# A Phenylalanine among Arginines: Redesigning a Two-Helix Face

Picture a phenylalanine on a helix near the start of the target's chain, with arginines for neighbors. It offers a binder something greasy to cover, while the arginines around it offer positive charge to answer. The target was the toluene tolerance protein from Rhodospirillales, and the binder was a small helical minibinder.

Every structure and every outcome here was computed: a model predicted the interfaces and scored them, and nothing was measured in a laboratory.

Target sequence: MEAIGRFTLGRYWNVATPAQQTEYQALFRKMVVNVYAQRFGDYKGQKFEVKSARPVGNEDVLVSSFIIPTDGSDNIQVDWRVRNRGGSFKIVDVLVAGVSMSVTQRSDFSSVIQRGGGKLDVLIDYLKQKS

Starting binder sequence: SNMTKEEITERFERNIKRYKRRIKQWKRHIKGTDEQIKEAGEEEKEEKEFLESNKEESELALYRTKRSMKRAKRRYRRAIQ

The two are predicted to dock like this:
Amino acid sequence: MEAIGRFTLGRYWNVATPAQQTEYQALFRKMVVNVYAQRFGDYKGQKFEVKSARPVGNEDVLVSSFIIPTDGSDNIQVDWRVRNRGGSFKIVDVLVAGVSMSVTQRSDFSSVIQRGGGKLDVLIDYLKQKS
Amino acid sequence: SNMTKEEITERFERNIKRYKRRIKQWKRHIKGTDEQIKEAGEEEKEEKEFLESNKEESELALYRTKRSMKRAKRRYRRAIQ
């Protein structure tokens, strides 16, 4: 979770104070839980099947899975990017139908900060409102 | 299982609209990922590799979606002949 939060803040991580980094990570974690609970908590009768795993990048594995919608629409491929560092396995990204959630979130956060004049506190306030 | 030609057409049109929306979404996502790759510096090699691999996955998803739309169009033409 910390690696994803740091990635999604991009270049603004390096100008954040330790206090801002700590507060941001707590807010980011809460937002991720809320967003994923909303997206996947409403699925009824969904079937989740791990289909395959393949290496991506230098140290990651992409674990492919599918959600079968009840309305007859196409299956939704959900891929879990798992990083292994020293035997510690962590999810570092989720791809929904090929769309990286971390890359998307990084773009959104950058837009919020830029609209706020480049100030990280604007994003922190934004995340407080969403929590 | 015995749908009318009108029902087959209505379902097909909904599916094509859905495919076109996904294609637009993928193109936008790929463009955004490219912009992040260009912003990554040389010291951000790990980040750049992460972004490039994500872009590759999005390009594959775009290709699959276009291919699925082609197959749906062929299936539709056969169904209404």

The phenylalanine is the target's Phe7, close to the target's Arg6, Arg11 and Arg106. In the starting design, binder helix 2 covered Phe7 with Glu47, Phe50 and Leu51. Binder helix 1 ran along a target loop and helix, from Ala97 to Val103. Each variant below was compared with the best design so far, the parent, and replaced it only if it ranked better.

## E47K

We began on binder helix 2, where Glu47 became lysine. The variant was predicted to weaken binding, so the starting design remained the parent.

In the parent, the binder's Glu47 packed against the target's Phe7 and formed a salt bridge with the target's Arg106. The model did not place Lys47 with confidence, so its new contacts can't be read. The likely trouble was charge: lysine is positive, and so is the arginine that glutamate had been pairing with.

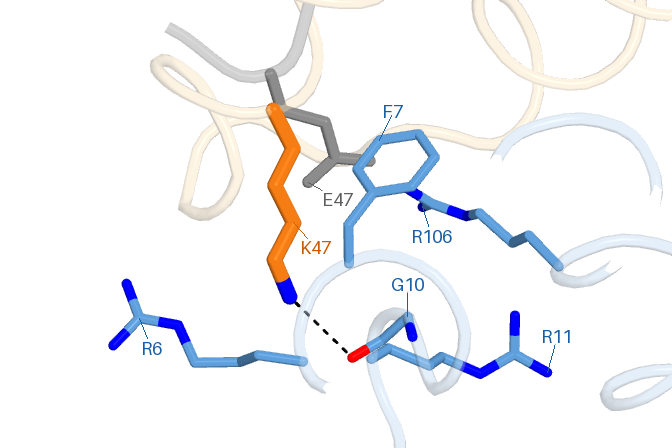
The E47K change, with the old side chain in gray, the new one in orange and the target's Arg6, Phe7, Gly10, Arg11 and Arg106 in blue. Here and below, any dashes link polar atoms that lie close in one sampled model; the discussion ignores those that don't recur across predictions.

## E47R

The same position then received arginine, again as a single change. Predicted binding was weaker, and the parent stayed as it was.

What stood to be lost was the same: packing on the target's Phe7 and the salt bridge to its Arg106. Arginine has a different shape from lysine but carries the same positive charge. That both variants fell short fits the idea that this arginine-rich patch disfavors another positive group, although Arg47 had no reliable placement either.

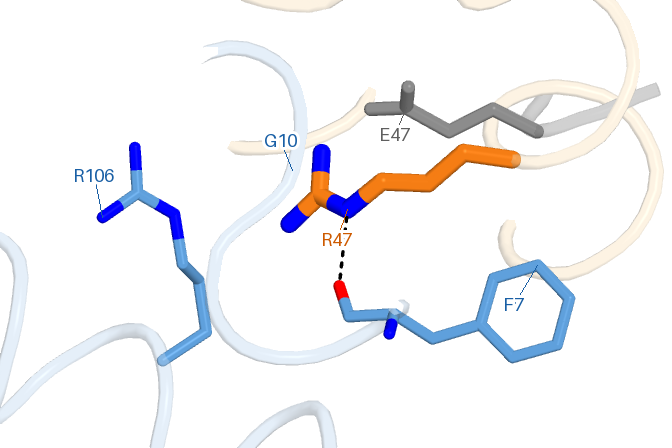
The E47R change beside the target's Phe7, Gly10 and Arg106.

## Q36F + E47D + L51M

This variant combined a change on helix 1, Q36F, with two on helix 2, E47D and L51M. It ranked worse than the parent and was not carried forward.

The parent's Gln36 hydrogen-bonded to the backbone of the target's Val103 and packed on Arg106. Its Glu47 paired with Arg106, and its Leu51 packed on Phe7. Phenylalanine can't make glutamine's side-chain hydrogen bond, which may have contributed. But the three changes came together and the new pose was uncertain, so the loss can't be assigned to any one of them. Aspartate at 47 remained an open question.

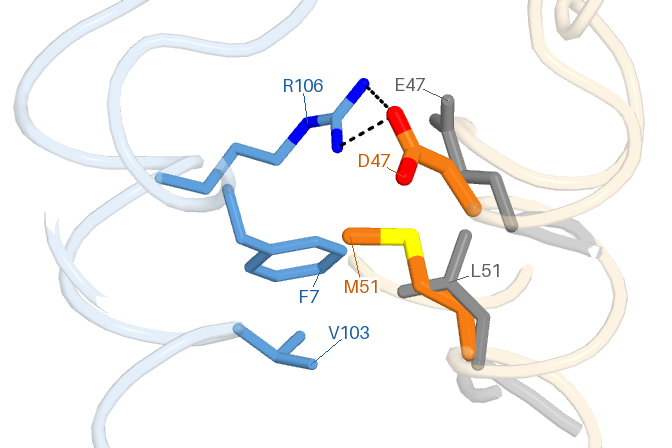
The E47D and L51M changes, drawn with the target's Phe7, Val103 and Arg106.

## S53K

Further along binder helix 2, Ser53 became lysine. The modelled interface deteriorated, and the parent held its place.

Ser53 was a small residue making a hydrogen bond to the target's Arg81. Lysine is longer and positively charged, so like charge near Arg81 is a reasonable explanation. It remains an inference, because the model gave no dependable view of Lys53's contacts.

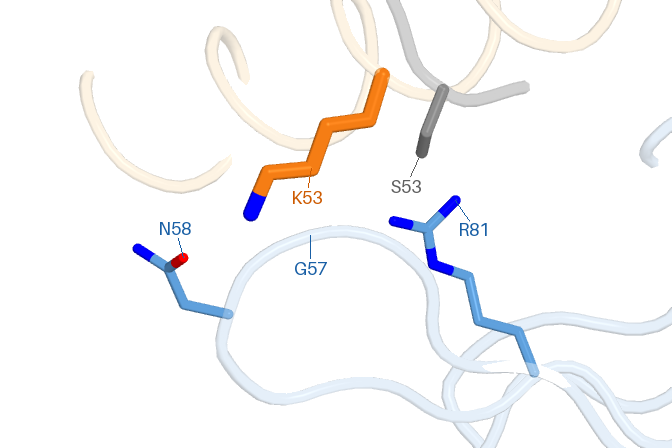
The S53K change near the target's Gly57, Asn58 and Arg81.

## T33W

On binder helix 1, Thr33 became tryptophan. This was another variant predicted to weaken binding, and the parent was unchanged.

Thr33 packed on the target's Val103. Tryptophan is also able to pack on a valine, but it is far bulkier, and there may not have been room for it. Its position was not resolved clearly enough to check.

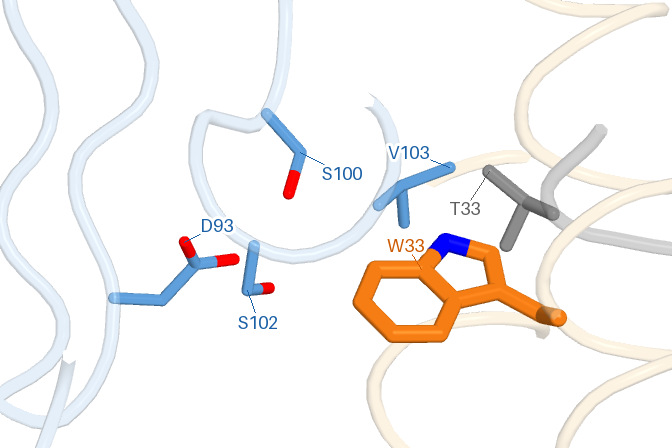
The T33W change with the target's Asp93, Ser100, Ser102 and Val103.

## E47F

Back at position 47 on helix 2, glutamate gave way to phenylalanine. The variant ranked worse, leaving the parent in place.

Here was a fair test of the greasy side of the site, since an aromatic ring might be expected to suit the target's Phe7. Yet phenylalanine has no charge with which to answer Arg106, as Glu47 had done. Losing that pairing is the simplest reading, though the predicted pose was too uncertain to confirm it.

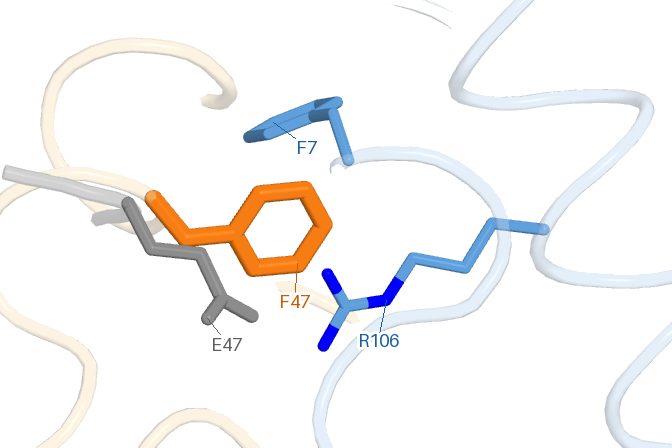
The E47F change beside the target's Phe7 and Arg106.

## F50M + S53V + E57N

Three positions on binder helix 2 changed at once: Phe50 to methionine, Ser53 to valine and Glu57 to asparagine. Predicted binding was weaker, and the parent was kept.

In the parent, Phe50 packed on the target's Phe7, Arg81 and Asp93. Ser53 hydrogen-bonded to Arg81, while Glu57 formed a salt bridge with Arg54 and packed on Leu62 and Leu95. Valine's side chain cannot hydrogen-bond and asparagine has no charge, so polar pairings were at risk at two positions. Which change did the damage is unknown.

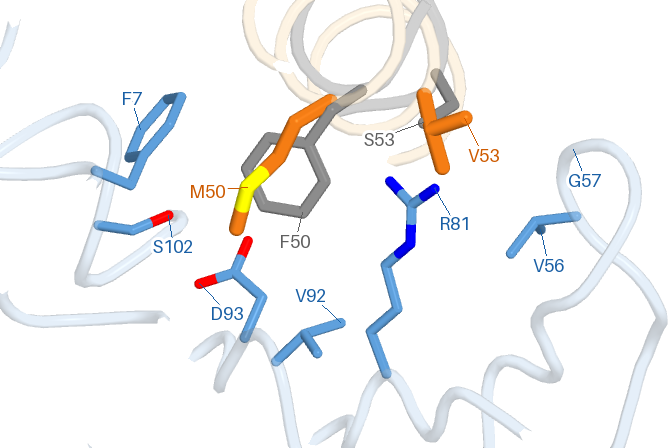
The F50M and S53V changes, with the target's Phe7, Val56, Gly57, Arg81, Val92, Asp93 and Ser102.

## R18Y + R22K + E46D

This variant joined two helix 1 changes, R18Y and R22K, to E46D on helix 2. It ranked level with the parent, so it was not adopted.

Position 18 had no steady contact with the target before or after. Arg22 had only grazed the target's Asp74, and Lys22 made no steady contact. Asp46 kept a salt bridge with the target's Arg85 but lost the one to Arg83, and it still sat near the like-charged Glu59. Elsewhere, the binder's Trp26 lost its packing on Ala97. These were modest shifts at the edge of the interface, which may be why the prediction hardly moved.

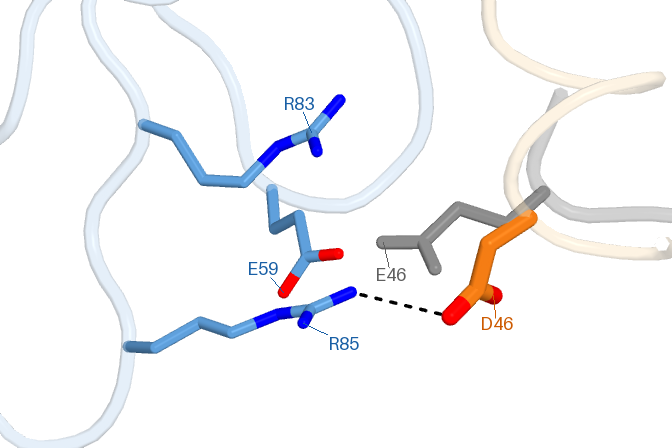
The E46D change with the target's Glu59, Arg83 and Arg85.

## E47Y

Position 47 now took tyrosine, which is aromatic like phenylalanine but carries a hydroxyl group. The modelled interface was worse than the parent's, and the parent stood.

The glutamate being replaced had both packed on the target's Phe7 and paired with Arg106. Tyrosine is polar at its tip but normally uncharged, so it could not replace that salt bridge. This result matched the one for phenylalanine, and again no trustworthy placement showed what the ring did instead.

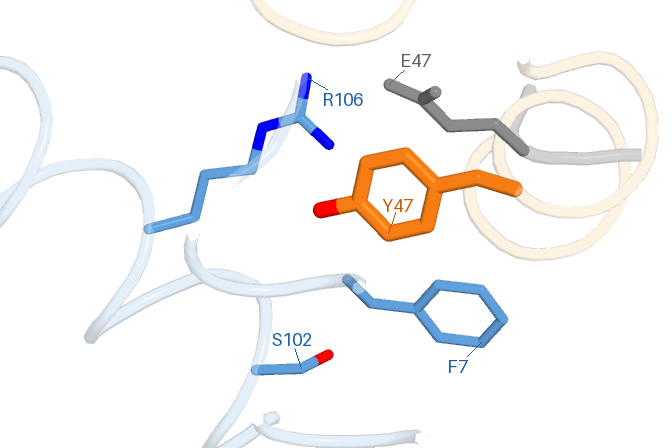
The E47Y change near the target's Phe7, Ser102 and Arg106.

## Q25F + E39G + L51A

Two helix 1 changes, Q25F and E39G, were combined with L51A on helix 2. The variant was predicted to weaken binding and was set aside.

Gln25 had no steady target contact to lose. Glu39 had a salt bridge with the target's Arg11, which glycine, lacking a side chain, could not make. Leu51 packed on the target's Phe7, and alanine is a much smaller greasy residue. Either loss could have mattered, but this trial couldn't separate them.

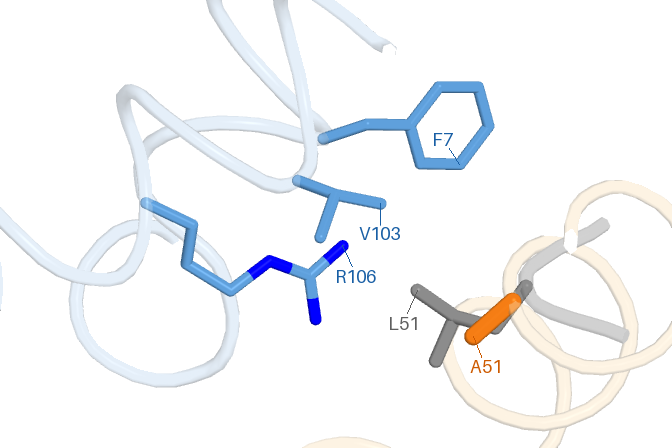
The L51A change with the target's Phe7, Val103 and Arg106.

## R22G + F50T + R64Q

This variant carried R22G on helix 1, with F50T and R64Q on helix 2. It ranked worse, and the parent continued unchanged.

Phe50 had by far the most to lose: it packed on the target's Phe7, Arg81 and Asp93. Arg22 only skimmed Asp74, and Arg64 had no steady contact. Threonine is smaller and more polar than phenylalanine, so lost packing at 50 is a plausible cause. It is not a proven one, since the changes were never separated.

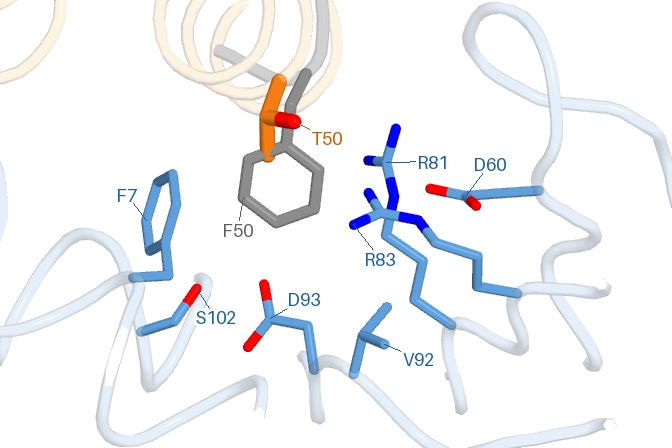
The F50T change with the target's Phe7, Asp60, Arg81, Arg83, Val92, Asp93 and Ser102.

## R18F + Y19R + E57Q

Helix 1 took R18F and Y19R, and helix 2 took E57Q. Predicted binding was essentially unchanged, so the parent was retained.

Phe18 gained packing on the target's Asp74, while position 19 made no steady contact in either form. Gln57 exchanged the salt bridge with the target's Arg54 for a hydrogen bond, and it packed on Val56 and Leu62 instead of Leu62 and Leu95. Glutamine is close to glutamate in size and still polar, so the swap at 57 may have been nearly even.

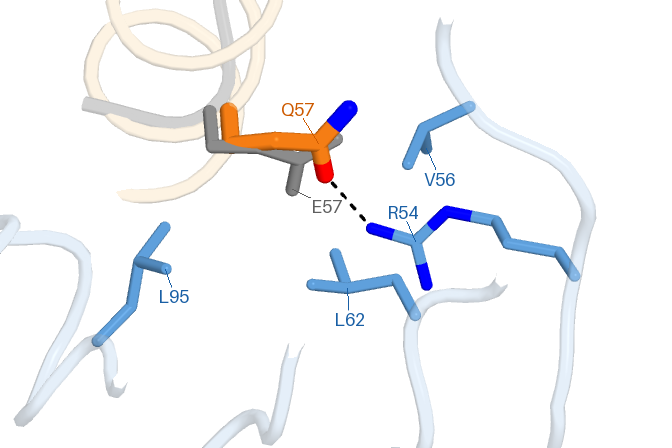
The E57Q change with the target's Arg54, Val56, Leu62 and Leu95.

## E46Q

On helix 2, Glu46 became glutamine, this time alone. The variant ranked about the same as the parent and did not replace it.

Glu46 had mixed company: salt bridges with the target's Arg83 and Arg85, but also the like charge of Glu59. Neutral Gln46 gave up both salt bridges and hydrogen-bonded to Glu59. Relief from repulsion may have offset the lost attraction.

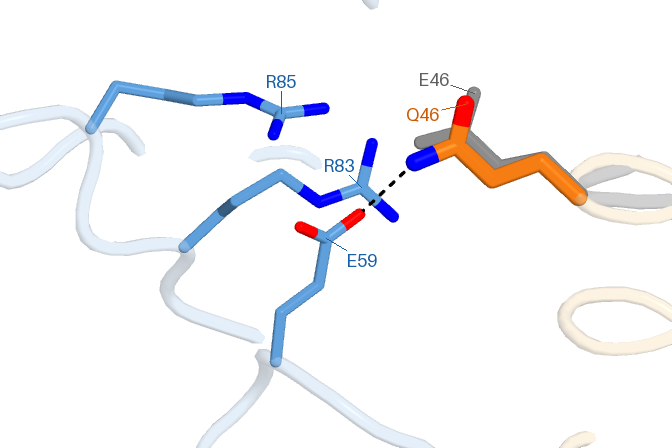
The E46Q change with the target's Glu59, Arg83 and Arg85.

## S58G

Next along helix 2, Ser58 became glycine. The prediction showed no real change, and the parent remained.

Both residues made only slight contact with the target's Gly98, so little was at stake locally. Other parts of the binder did shift. Glu44 gained a salt bridge with the target's Arg106 as Glu47 lost its own, and Asn54 lost a hydrogen bond to Asp93. One acid had taken over from another, which may help explain the level result.

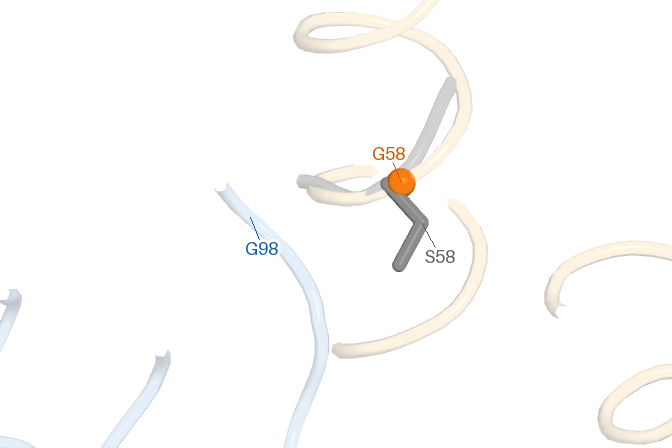
The S58G change beside the target's Gly98.

## E57M

Glu57, on helix 2, became methionine as a single change. Predicted binding was stronger, and this variant became the new parent.

Glu57 had paired with the target's Arg54 and packed on Leu62 and Leu95. Met57 gave up the salt bridge and packed on Val56 and Leu62. A flexible, greasy side chain may simply have suited these greasy neighbors better. The shifts elsewhere were the same as in the S58G variant, which had gained nothing, so they don't explain the improvement on their own.

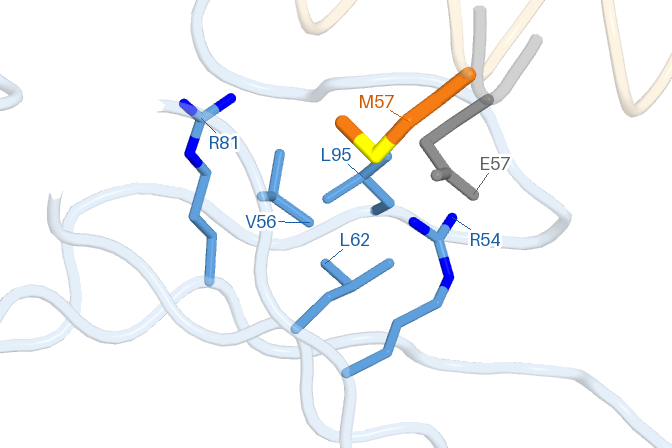
The E57M change with the target's Arg54, Val56, Leu62, Arg81 and Leu95.

## L51A

With Met57 in place, Leu51 on helix 2 became alanine, now without companions. The variant ranked far worse, and the E57M design remained the parent.

In this parent, Leu51 packed on both Phe7 and Val103 of the target. Alanine keeps the greasy character but loses most of the bulk, so a poorly filled contact is the natural inference. The model found no confident arrangement for Ala51. Here, at least, the large loss belonged to this position alone.

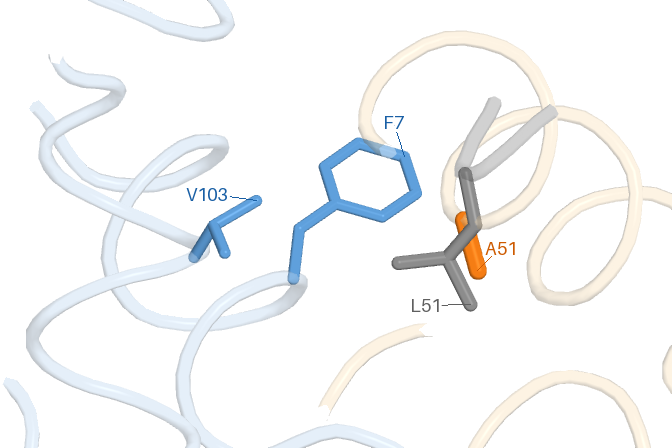
The L51A change with the target's Phe7 and Val103.

## E47D

Position 47 returned with aspartate, tested singly on the E57M parent. The modelled interface improved, and the variant became the new parent.

Glu47 in this parent packed on the target's Phe7 but no longer had its salt bridge. Asp47 formed salt bridges with Arg6 and Arg106, and it packed on Phe7 and Arg106. Elsewhere, the binder's Glu44 gained a salt bridge with Arg11, and Phe50 gained packing on Val92. An acid's negative charge suits this cluster of arginines, and the shorter one appeared to use it better here. The earlier combination with aspartate had fared badly, but it also altered Gln36 and Leu51 and began from a different parent.

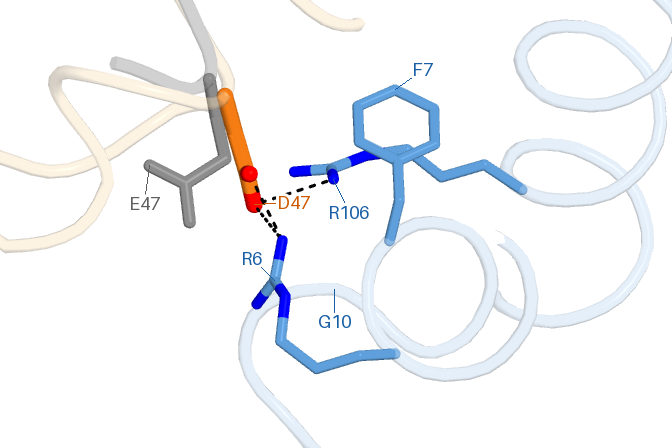
The E47D change with the target's Arg6, Phe7, Gly10 and Arg106.

## R22Q + W26N + T33A

Three helix 1 positions changed together: Arg22 to glutamine, Trp26 to asparagine and Thr33 to alanine. This variant was predicted to strengthen binding by a large margin, and it became the new parent.

Gln22 packed on the target's Ala97, which Arg22 had scarcely reached. Trp26 had packed on Gly98 and Val99, whereas Asn26 hydrogen-bonded to the backbone of Ala97. Ala33 kept only a light touch on Val103. Nearby, the binder's Arg11 gained a hydrogen bond to the backbone of Gly72 and packed there, and Arg14 gained one to the backbone of Asp71. There were costs too: Glu46 lost its salt bridge with Arg85, and Phe50 lost its packing on Val92.

Smaller or more polar side chains may have suited this loop better than tryptophan's bulk. The three changes share the credit, because none was tested alone.

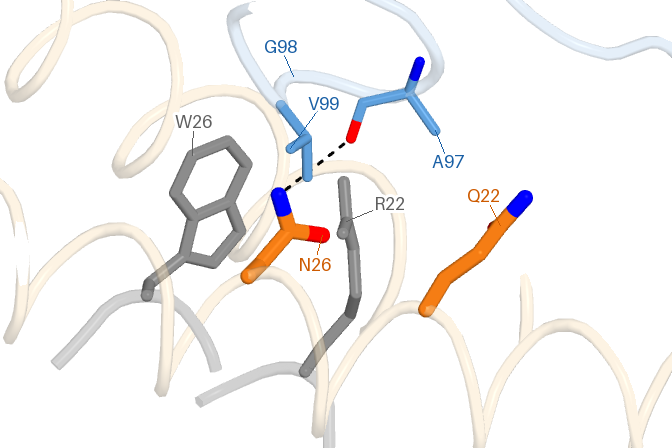
The W26N and R22Q changes with the target's Ala97, Gly98 and Val99.

## R78E

Near the end of helix 2, Arg78 became glutamate, a full reversal of charge. The variant ranked about the same, so the parent was kept.

Neither residue had a steady contact with the target. Distance from the interface is probably why even this drastic change made so little difference.

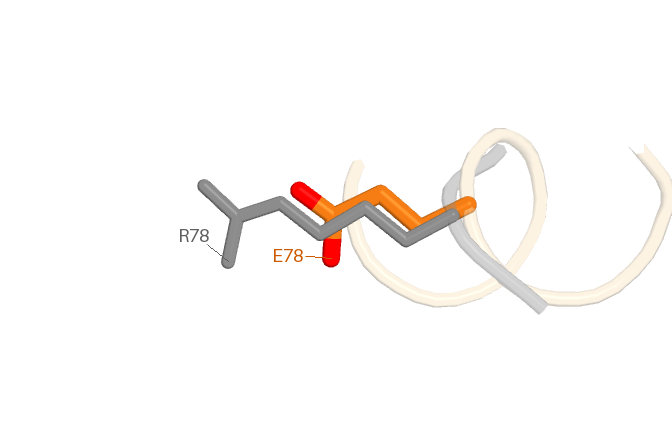
The R78E change, with no target residue close enough to be drawn.

## The overall best

The best design overall was the R22Q + W26N + T33A variant, which also carried E57M and E47D. It ranked far better than the starting design, and its predicted interface was confident.

Final binder sequence: SNMTKEEITERFERNIKRYKRQIKQNKRHIKGADEQIKEAGEEEKEDKEFLESNKEMSELALYRTKRSMKRAKRRYRRAIQ

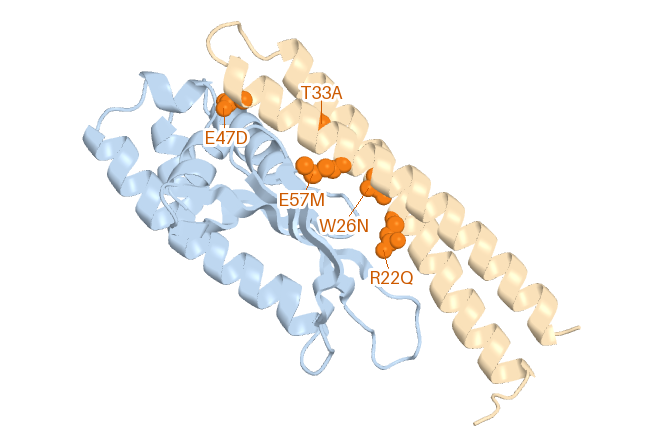
The whole final complex, with the target in pale blue, the binder in pale orange and the side chains that differ from the start as orange spheres.

## What this target wants from a binder

The predictions favor a negative charge at binder position 47, facing the target's Arg6 and Arg106. Aspartate did best there when tested alone on the E57M parent. Lysine, arginine, phenylalanine and tyrosine all ranked worse than glutamate, so positive and aromatic residues are best avoided.

Beside it, position 51 should stay leucine, filling the space against Phe7 and Val103. Alanine alone was costly; methionine was tried only in company. Phe50 also looks worth keeping for its packing on Phe7, Arg81 and Asp93, although its replacements were never isolated.

At position 57, the predictions favor greasy methionine near Leu62 and Leu95. Position 53 suits a small serine that can hydrogen-bond to Arg81, and lysine is a poor choice.

Along helix 1, the favored set is glutamine at 22, asparagine at 26 and alanine at 33, known only as a group. Tryptophan at 33 was unfavorable by itself. In the final model, this helix also reached the target's loop from Asp71 to Asn75 through Arg11, Arg14, Asn15, Arg18 and Tyr19, so polar and positive side chains appear well matched to that stretch. Gln36 is a sensible residue to keep for its hydrogen bonds to Arg106 and the backbone of Val103, but its only replacement came in a combination.

Positions 46, 58 and 78 tolerated the single changes tried. They offer freedom for other design needs, but little sign of stronger predicted binding.